Researcher: The target is a DUF3024 domain-containing protein from Paenibacillus, possibly just one domain of it, and the binder is a 76-residue minibinder.

Target sequence: MDDFTKKRIQKIMNNYTENALPEHIKSQIKVGYKIRGNNVTLFQERQAFRSDQWVQLPIAQFRLAENVWKVYWQDSKNKWHFVDDIEPSENFEAQLEIVNNGHNGVFMLY

Starting binder: DDDDERRRRRRRLRERRKWNLKQMLEFLAEELEGMLDGGDDDDDDPDDFVEEIPVLLDIMKKAREMMKLLEEDDAD

Predicted complex (target, then binder):
């Protein structure tokens, strides 16, 4: 994606991930994001059981193509699936809000 | 064929919801086991358990909501 779009997404996602979780959850679980090419991946971070290692669990991925954002989820075999009842949209913030609200249990921040 | 594709997508979404439920339940179990295993250490602070209870209750509520979603999906 172009530099203007990337900077805009970074601003949105920085604000979102800093404020997404309730305060009582932030002590145990974090959320983060990563931008690679045209893909924005939202993930949960938490410490692995009986380990000092942190793991990242993908929550959702937003893919930009032809000026619209499509929303994907990742299965247990690391394959990404398009969510066909979420309409592709030029409005990234609308797609993020759908993921934030869970979309009937498809997406969980924590 | 189109009907088969819709059925596969519906099954994948159900598996996704089950996966999310599994993650919540595993987290709860791990937190509770950690609280019990700490009993070998005499330095355990009771206030540590109090701080974890709101986290556990929040996740339990979310897990129950997911179970309701899965029950509704089966009914349809």
């Amino acid at each position: 994606m172009d530099d203007f779009t990337k900077k805009r997404i970074q601003k949105i996602m920085n604000n979102y991930t800093e404020n997404a979780l309730p305060e009582h959850i932030k002590s145990q679980i974090k959320v983060g994001y990563k931008i690679r090419g045209n893909n924005v991946t939202l993930f949960q971070e938490r410490q692995a059981f009986r380990s000092d290692q942190w793991v990242q669990l993908p929550i959702a991925q937003f893919r930009l193509a032809e000026n619209v954002w499509k929303v994907y989820w990742q299965d247990s075999k690391n394959k990404w699936h398009f969510v066909d009842d979420i309409e592709p949209s030029e409005n990234f913030e609308a797609q993020l809000e759908i993921v934030n609200n869970g979309h009937n249990g498809v997406f969980m921040l924590y | 064929d189109d009907d088969d594709e819709r059925r596969r997508r519906r099954r994948r979404l159900r598996e996704r919801r089950k996966w999310n439920l599994k993650q919540m339940l595993e987290f709860l179990a791990e937190e509770l086991e950690g609280m019990l295993d700490g009993g070998d250490d005499d330095d355990d602070d009771p206030d540590d358990f109090v701080e974890e209870i709101p986290v556990l209750l929040d996740i339990m509520k979310k897990a129950r909501e997911m179970m309701k979603l899965l029950e509704e999906d089966d009914a349809d």

Where do they meet?

Modeller: All structures and binding outcomes here are computed predictions, not measurements. The binder's first helix runs from the target's acidic D84, across W73, V106 and M108, to R46, F49 and R50. Its second helix lies against target H24, I25, Q28 and Y110.

Researcher: Taking swaps in the binder, does the W19I and E31Q candidate retain less predicted affinity than the start?

Modeller: No, it is predicted to hold far more. On the first helix, W19 has no stable partner, whereas the smaller I19 rests against target D75 and S76. E31 only grazes target Q28, but neutral Q31 hydrogen-bonds to it and to the target's Q47 backbone, and meets target F49. An amide can donate hydrogen bonds where a carboxylate cannot, which may help, though the binder also shifts and neither swap is isolated. Both carry forward in the current lead.

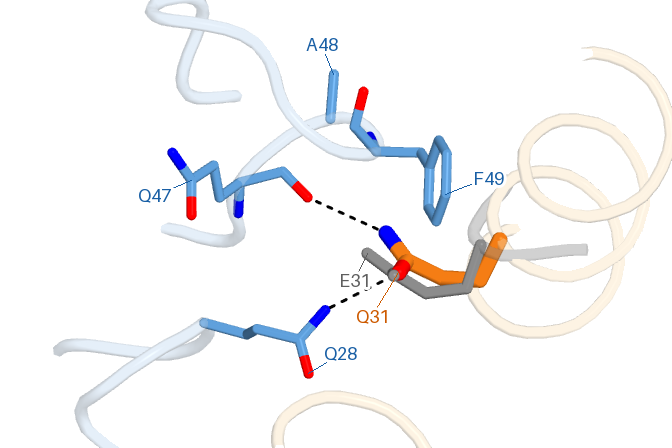
E31Q near target Q28, Q47 and F49, with the old binder laid onto the new pose, the old side chain gray, the new one orange and target residues blue. The close-ups each come from a single predicted structure, whose polar contacts are dashed; the text follows the consensus of the predictions, so the two can differ.

Researcher: Is the D58N and K62R candidate modelled as a weaker or stronger partner?

Modeller: Much weaker, it appears. In the current lead's second helix, D58 hydrogen-bonds to target H24 and touches I25, while K62 lies against target Y110. The candidate cannot be placed reliably, so its contacts are unknown. Losing the negative charge or adding arginine's bulk could be responsible.

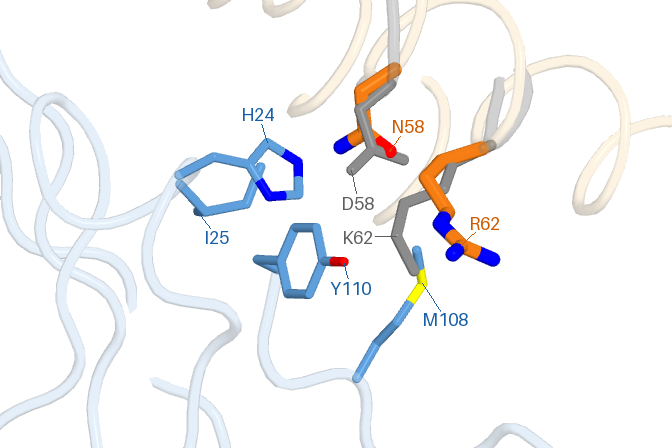
D58N and K62R laid onto the earlier pose, near target H24, I25 and Y110.

Researcher: Do M24I and D48I sacrifice predicted binding strength?

Modeller: Yes, predicted strength is sacrificed. Binder position 24 still touches target M108, and position 48 keeps its backbone hydrogen bond to target R50, so these contacts explain little. Elsewhere, binder R8 and R12 lose salt bridges to target D84 and D85, respectively.

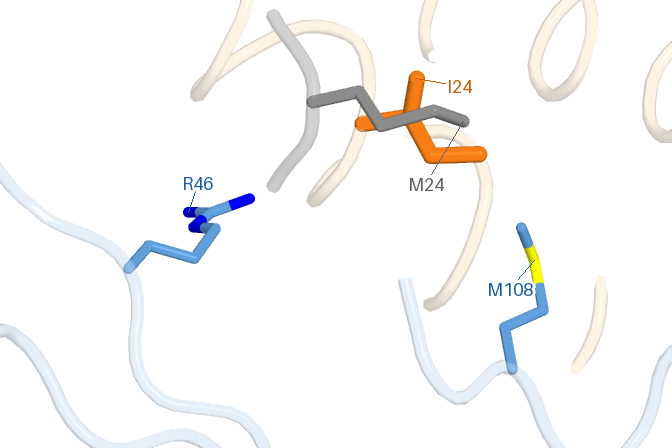
M24I beside target R46 and M108.

Researcher: Does the F49L and E52R candidate retain less computed affinity than the current lead?

Modeller: Yes, it is computed to retain far less. The binder's F49, on the second helix, rests on the target's F49 and R50, and leucine keeps neither contact. R52 still reaches target Q28 and F49, but gives up E52's salt bridge to target R50. Either loss might loosen the hold on this loop.

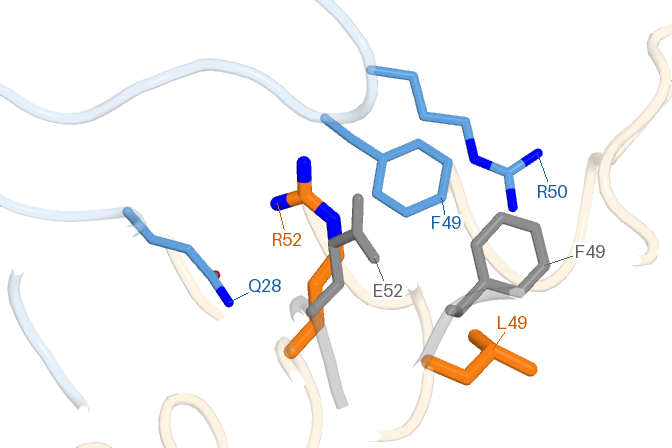
F49L and E52R with target Q28, F49 and R50.

Researcher: Do E30D and D58E make a weaker or stronger predicted partner?

Modeller: Stronger, the prediction suggests. The shorter D30 keeps its hydrogen bond to the target's F49 backbone but stops packing against target A48 and F49. E58 keeps the bond to target H24, leaves I25, and both touches and hydrogen-bonds to Y110. Extra reach plausibly lets one carboxylate serve both target residues, although D30 may contribute. This becomes the current lead, with I19 and Q31 retained.

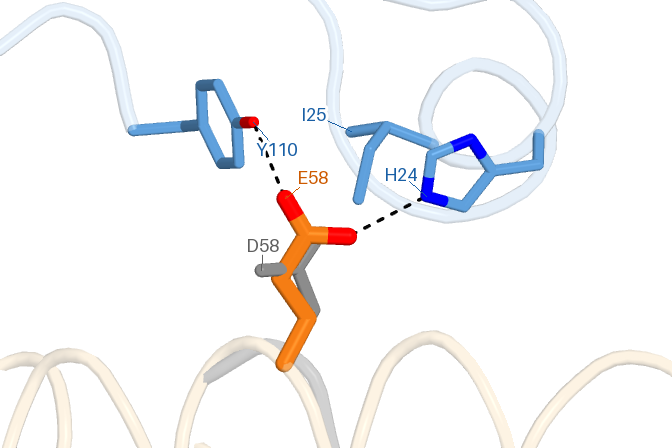
D58E among target H24, I25 and Y110.

Researcher: Do Q23R and M66Y sacrifice modelled strength?

Modeller: Yes, modelled strength falls sharply. On the first helix, R23 stays against target L57 but exchanges Q23's backbone hydrogen bond to target R46 for a bond to the P58 backbone. On the second, M66 only brushes target M108, while Y66 settles on G105. Binder R8 and R9 lose salt bridges, which may outweigh the new contacts.

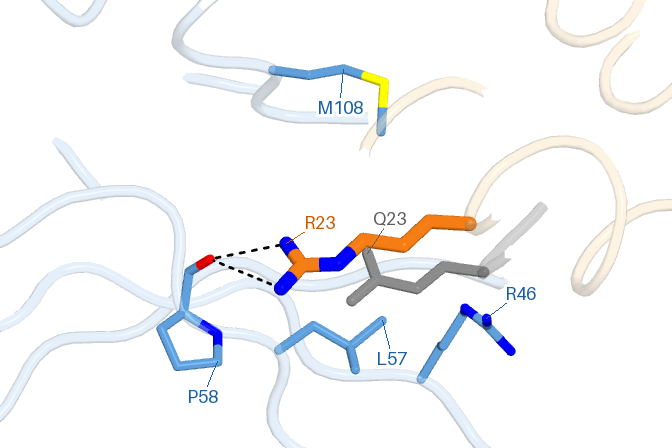
Q23R near target R46, L57 and P58.

Researcher: Does Q23R with V55T retain less predicted affinity?

Modeller: Yes, much less is predicted. R23 again reaches the target's P58 backbone, this time keeping the R46 bond. T55 sits against target I25 and Q28 as valine does, and adds a hydrogen bond to the H24 backbone. A hydroxyl may be costly beside the nonpolar target I25, but R23 is also suspect, being common to both candidates.

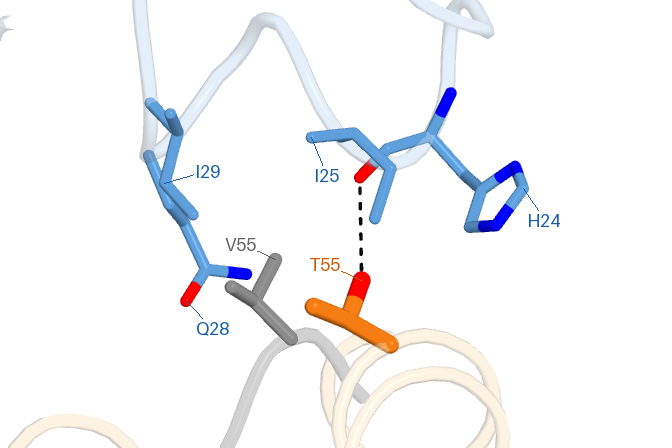
V55T beside target H24, I25 and Q28.

Researcher: Is the M24I and E33G candidate expected to be a weaker or stronger partner?

Modeller: Weaker, by the prediction. I24 touches target M108 as methionine does, and binder position 33 has no lasting contact either way. Both I24 candidates fall behind, so flexible methionine may fit better than branched isoleucine. Glycine could also destabilize the first helix.

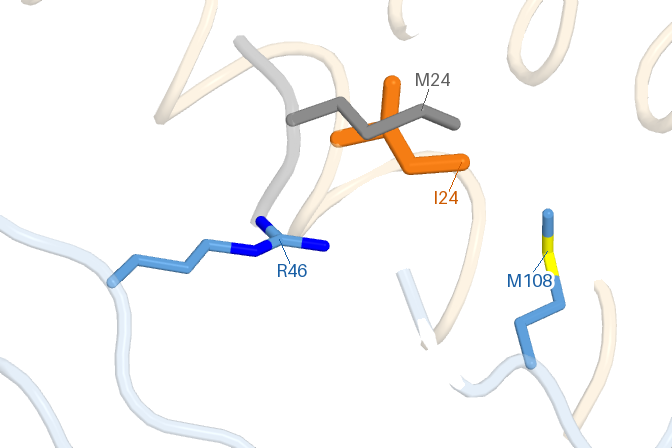
M24I with target R46 and M108.

Researcher: Do Q23T and M35I cost predicted binding strength?

Modeller: Yes, the predicted cost is large. T23 loses target R46 and L57 and touches M108 instead, while I35 preserves methionine's contact with target F49. Threonine may be too short to stand in for glutamine, though both swaps also add branching near the backbone, which helices tend to dislike.

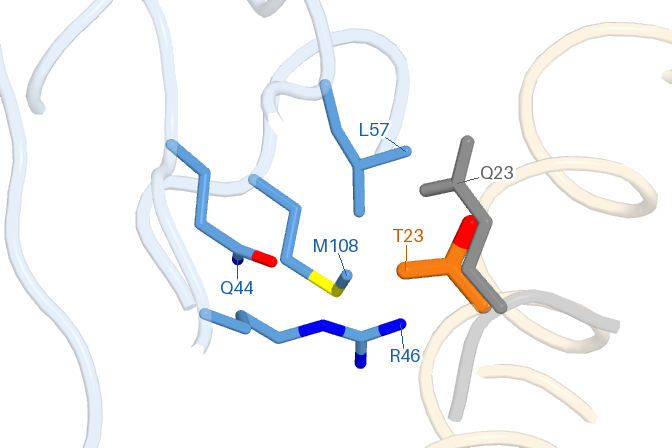
Q23T among target R46, L57 and M108.

Researcher: Does the I19S and E52W candidate retain less modelled affinity?

Modeller: Yes, far less in the model. Small, polar S19 loses isoleucine's contacts with target D75 and S76. W52 leaves target Q28, F49 and R50 for H24, and the binder shifts. Disturbing both helices' footholds at once may explain the drop.

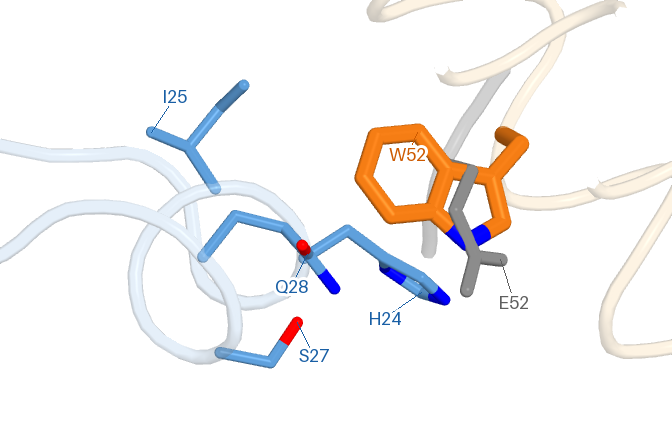
E52W near target H24, I25 and Q28, with the old binder laid onto the new pose.

Researcher: Do M24W and V55S give a weaker or stronger computed partner?

Modeller: Much weaker, as computed. M24 ordinarily meets target M108, and V55 covers target I25 and Q28. No dependable arrangement emerges for this candidate, so crowding by tryptophan and lost nonpolar packing with serine are only possibilities.

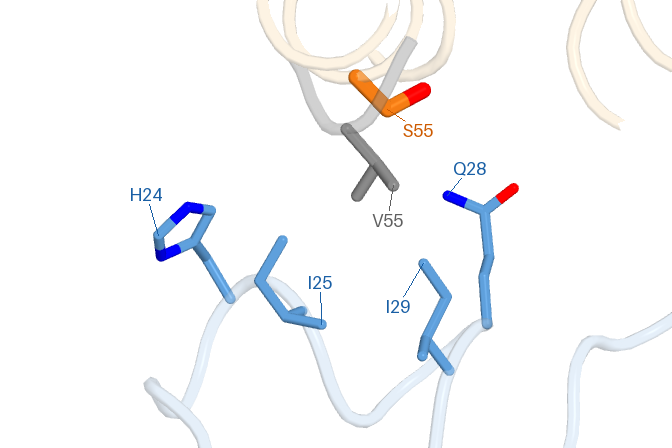
V55S laid onto the earlier pose, beside target I25, Q28 and I29.

Researcher: Do R12E and E52H sacrifice predicted strength?

Modeller: Yes, a great deal of predicted strength goes. On the first helix, R12 lies against target W73 and V106 and forms salt bridges with D84 and D85. E12 keeps only W73, and its negative charge probably suits that acidic patch poorly. H52 hydrogen-bonds to target Q28 but loses target F49 and R50.

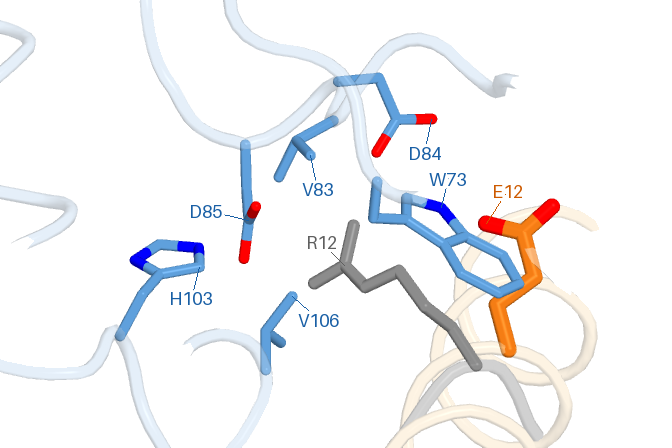
R12E near target W73, D84, D85 and V106.

Researcher: Does R12N with F49L retain less expected affinity?

Modeller: Yes, it is expected to retain far less. Neutral N12 also keeps only target W73, suggesting that avoiding repulsion is not enough and that arginine's charge and reach matter. However, L49 again loses target F49 and R50, so the causes cannot be separated.

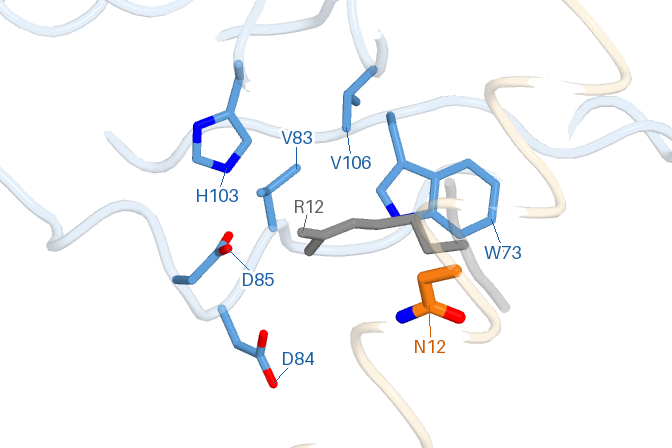
R12N near target W73, D84, D85 and V106.

Researcher: Is the R9K and I59V candidate a weaker or stronger partner in the prediction?

Modeller: Weaker, it appears. K9 stays positive and touches target D85, but lacks arginine's salt bridges to D84 and D85. Arginine's broad charged group may span the two acids better. On the second helix, the shorter V59 scarcely reaches target I29, which isoleucine packs against.

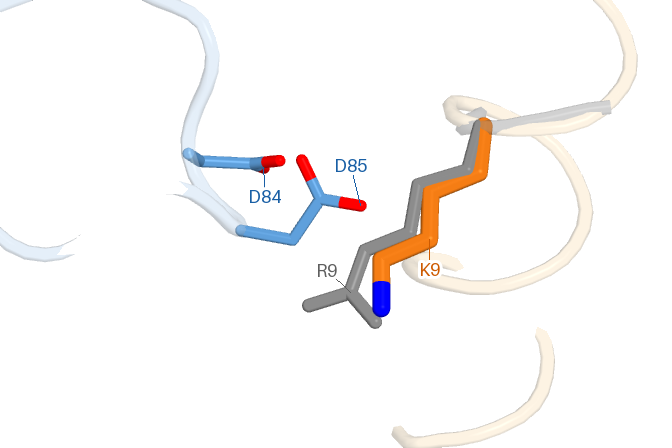
R9K beside target D84 and D85.

Researcher: Do E15A and Q23R sacrifice computed strength?

Modeller: Yes, computed strength drops steeply. E15, on the first helix, lies against target W73, D75 and S76 and hydrogen-bonds to S76's side chain and backbone. Alanine does none of this. R23 again trades the bond with target R46 for one with P58, so the drop cannot be assigned to alanine alone.

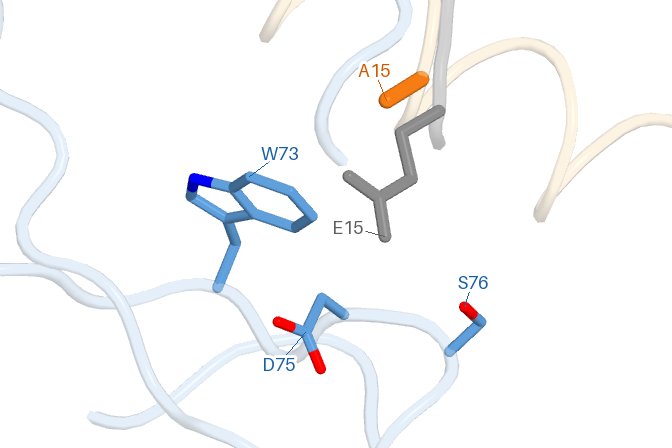
E15A with target W73, D75 and S76.

Researcher: Does the R16K and D30A candidate retain less predicted affinity?

Modeller: Yes, it is predicted to retain less. K16 keeps arginine's packing against target W73 and V106 but loses the hydrogen bond to the Q74 backbone. A30 touches target F49 but no longer bonds to its backbone. Packing alone seems not to replace these polar links.

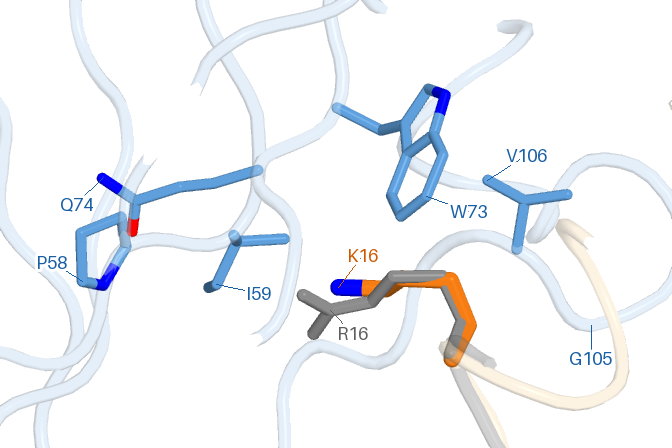
R16K among target W73, Q74 and V106.

Researcher: Do G34I and E52R make a weaker or stronger modelled partner?

Modeller: Apparently neither, so the current lead stays. G34, on the first helix, hardly meets target F49, whereas I34 rests on both it and Q47. R52 keeps target Q28 but loses F49 and the R50 salt bridge, while binder E26 and D30 gain bridges to target R46. Either the gains compensate, or E52 matters less than the earlier pairs suggest.

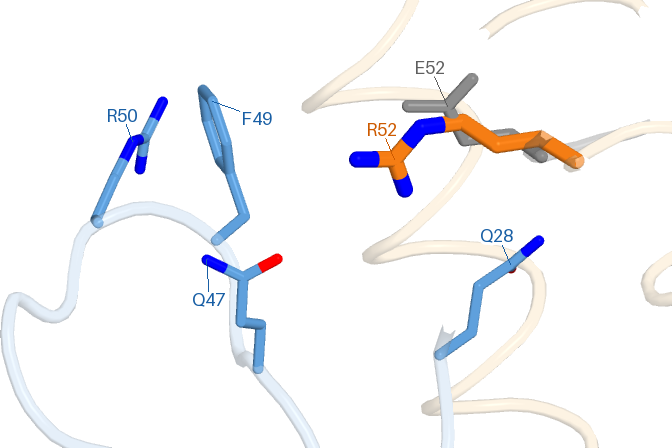
E52R near target Q28, F49 and R50.

Researcher: Do R9K and E15K sacrifice predicted strength?

Modeller: Yes, the predicted loss is large. K9 again loses its salt bridges, and K15 keeps only target W73. Lysine might seem better than glutamate beside the negative target D75, but no salt bridge forms and the hydrogen bonds to S76 vanish. Those bonds may be worth the nearby like charge.

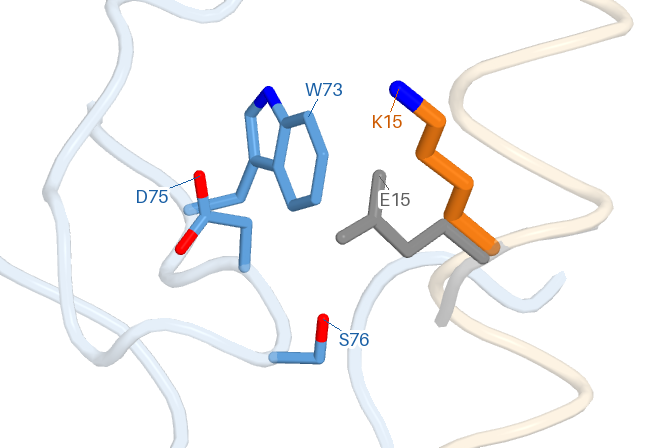
E15K beside target W73, D75 and S76.

Researcher: Which design comes out best overall?

Modeller: The one carrying W19I, E30D, E31Q and D58E. Its interface is confidently modelled, and it is predicted to bind far better than the start.

Its sequence: DDDDERRRRRRRLRERRKINLKQMLEFLADQLEGMLDGGDDDDDDPDDFVEEIPVLLEIMKKAREMMKLLEEDDAD

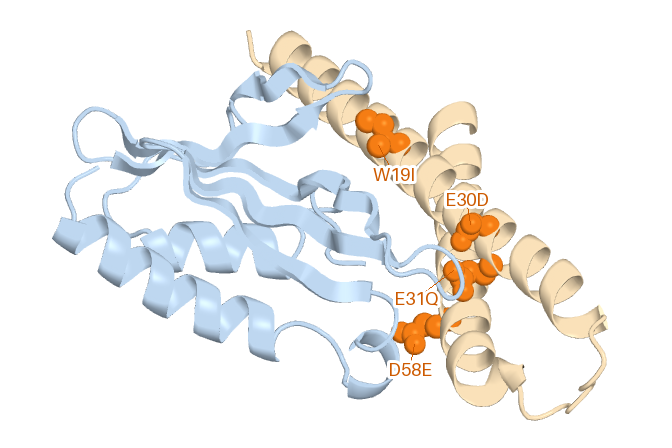
The whole final complex, with the target pale blue, the binder pale orange and side chains that differ from the start as orange spheres.

Researcher: What does this target want from a binder?

Modeller: The swaps come in pairs, so preferences at single positions are inferences. On the first helix, the predictions favor arginines at 9 and 12 facing target D84 and D85, supported by binder R8, and another at 16 reaching the target's Q74 backbone. They favor glutamate at 15 and isoleucine at 19 against target D75 and S76, glutamine at 23 by target L57, and methionine at 24 on target M108. Hydrogen-bonding side chains at 30 and 31 engage the target's backbone at F49 and Q47.

On the second helix, they favor an aromatic ring at 49 against target F49 and R50, nonpolar side chains at 55 and 59 over target I25 and I29, and glutamate at 58 linking target H24 and Y110, with lysine at 62 alongside. Glutamate at 52 suits target R50, though it can be replaced in at least one setting.

The predictions argue against shortening or reversing the charge of the interface arginines, shrinking the packing side chains, or putting arginine at 23. They also caution against trading an established hydrogen bond for a charge match that only looks better on paper.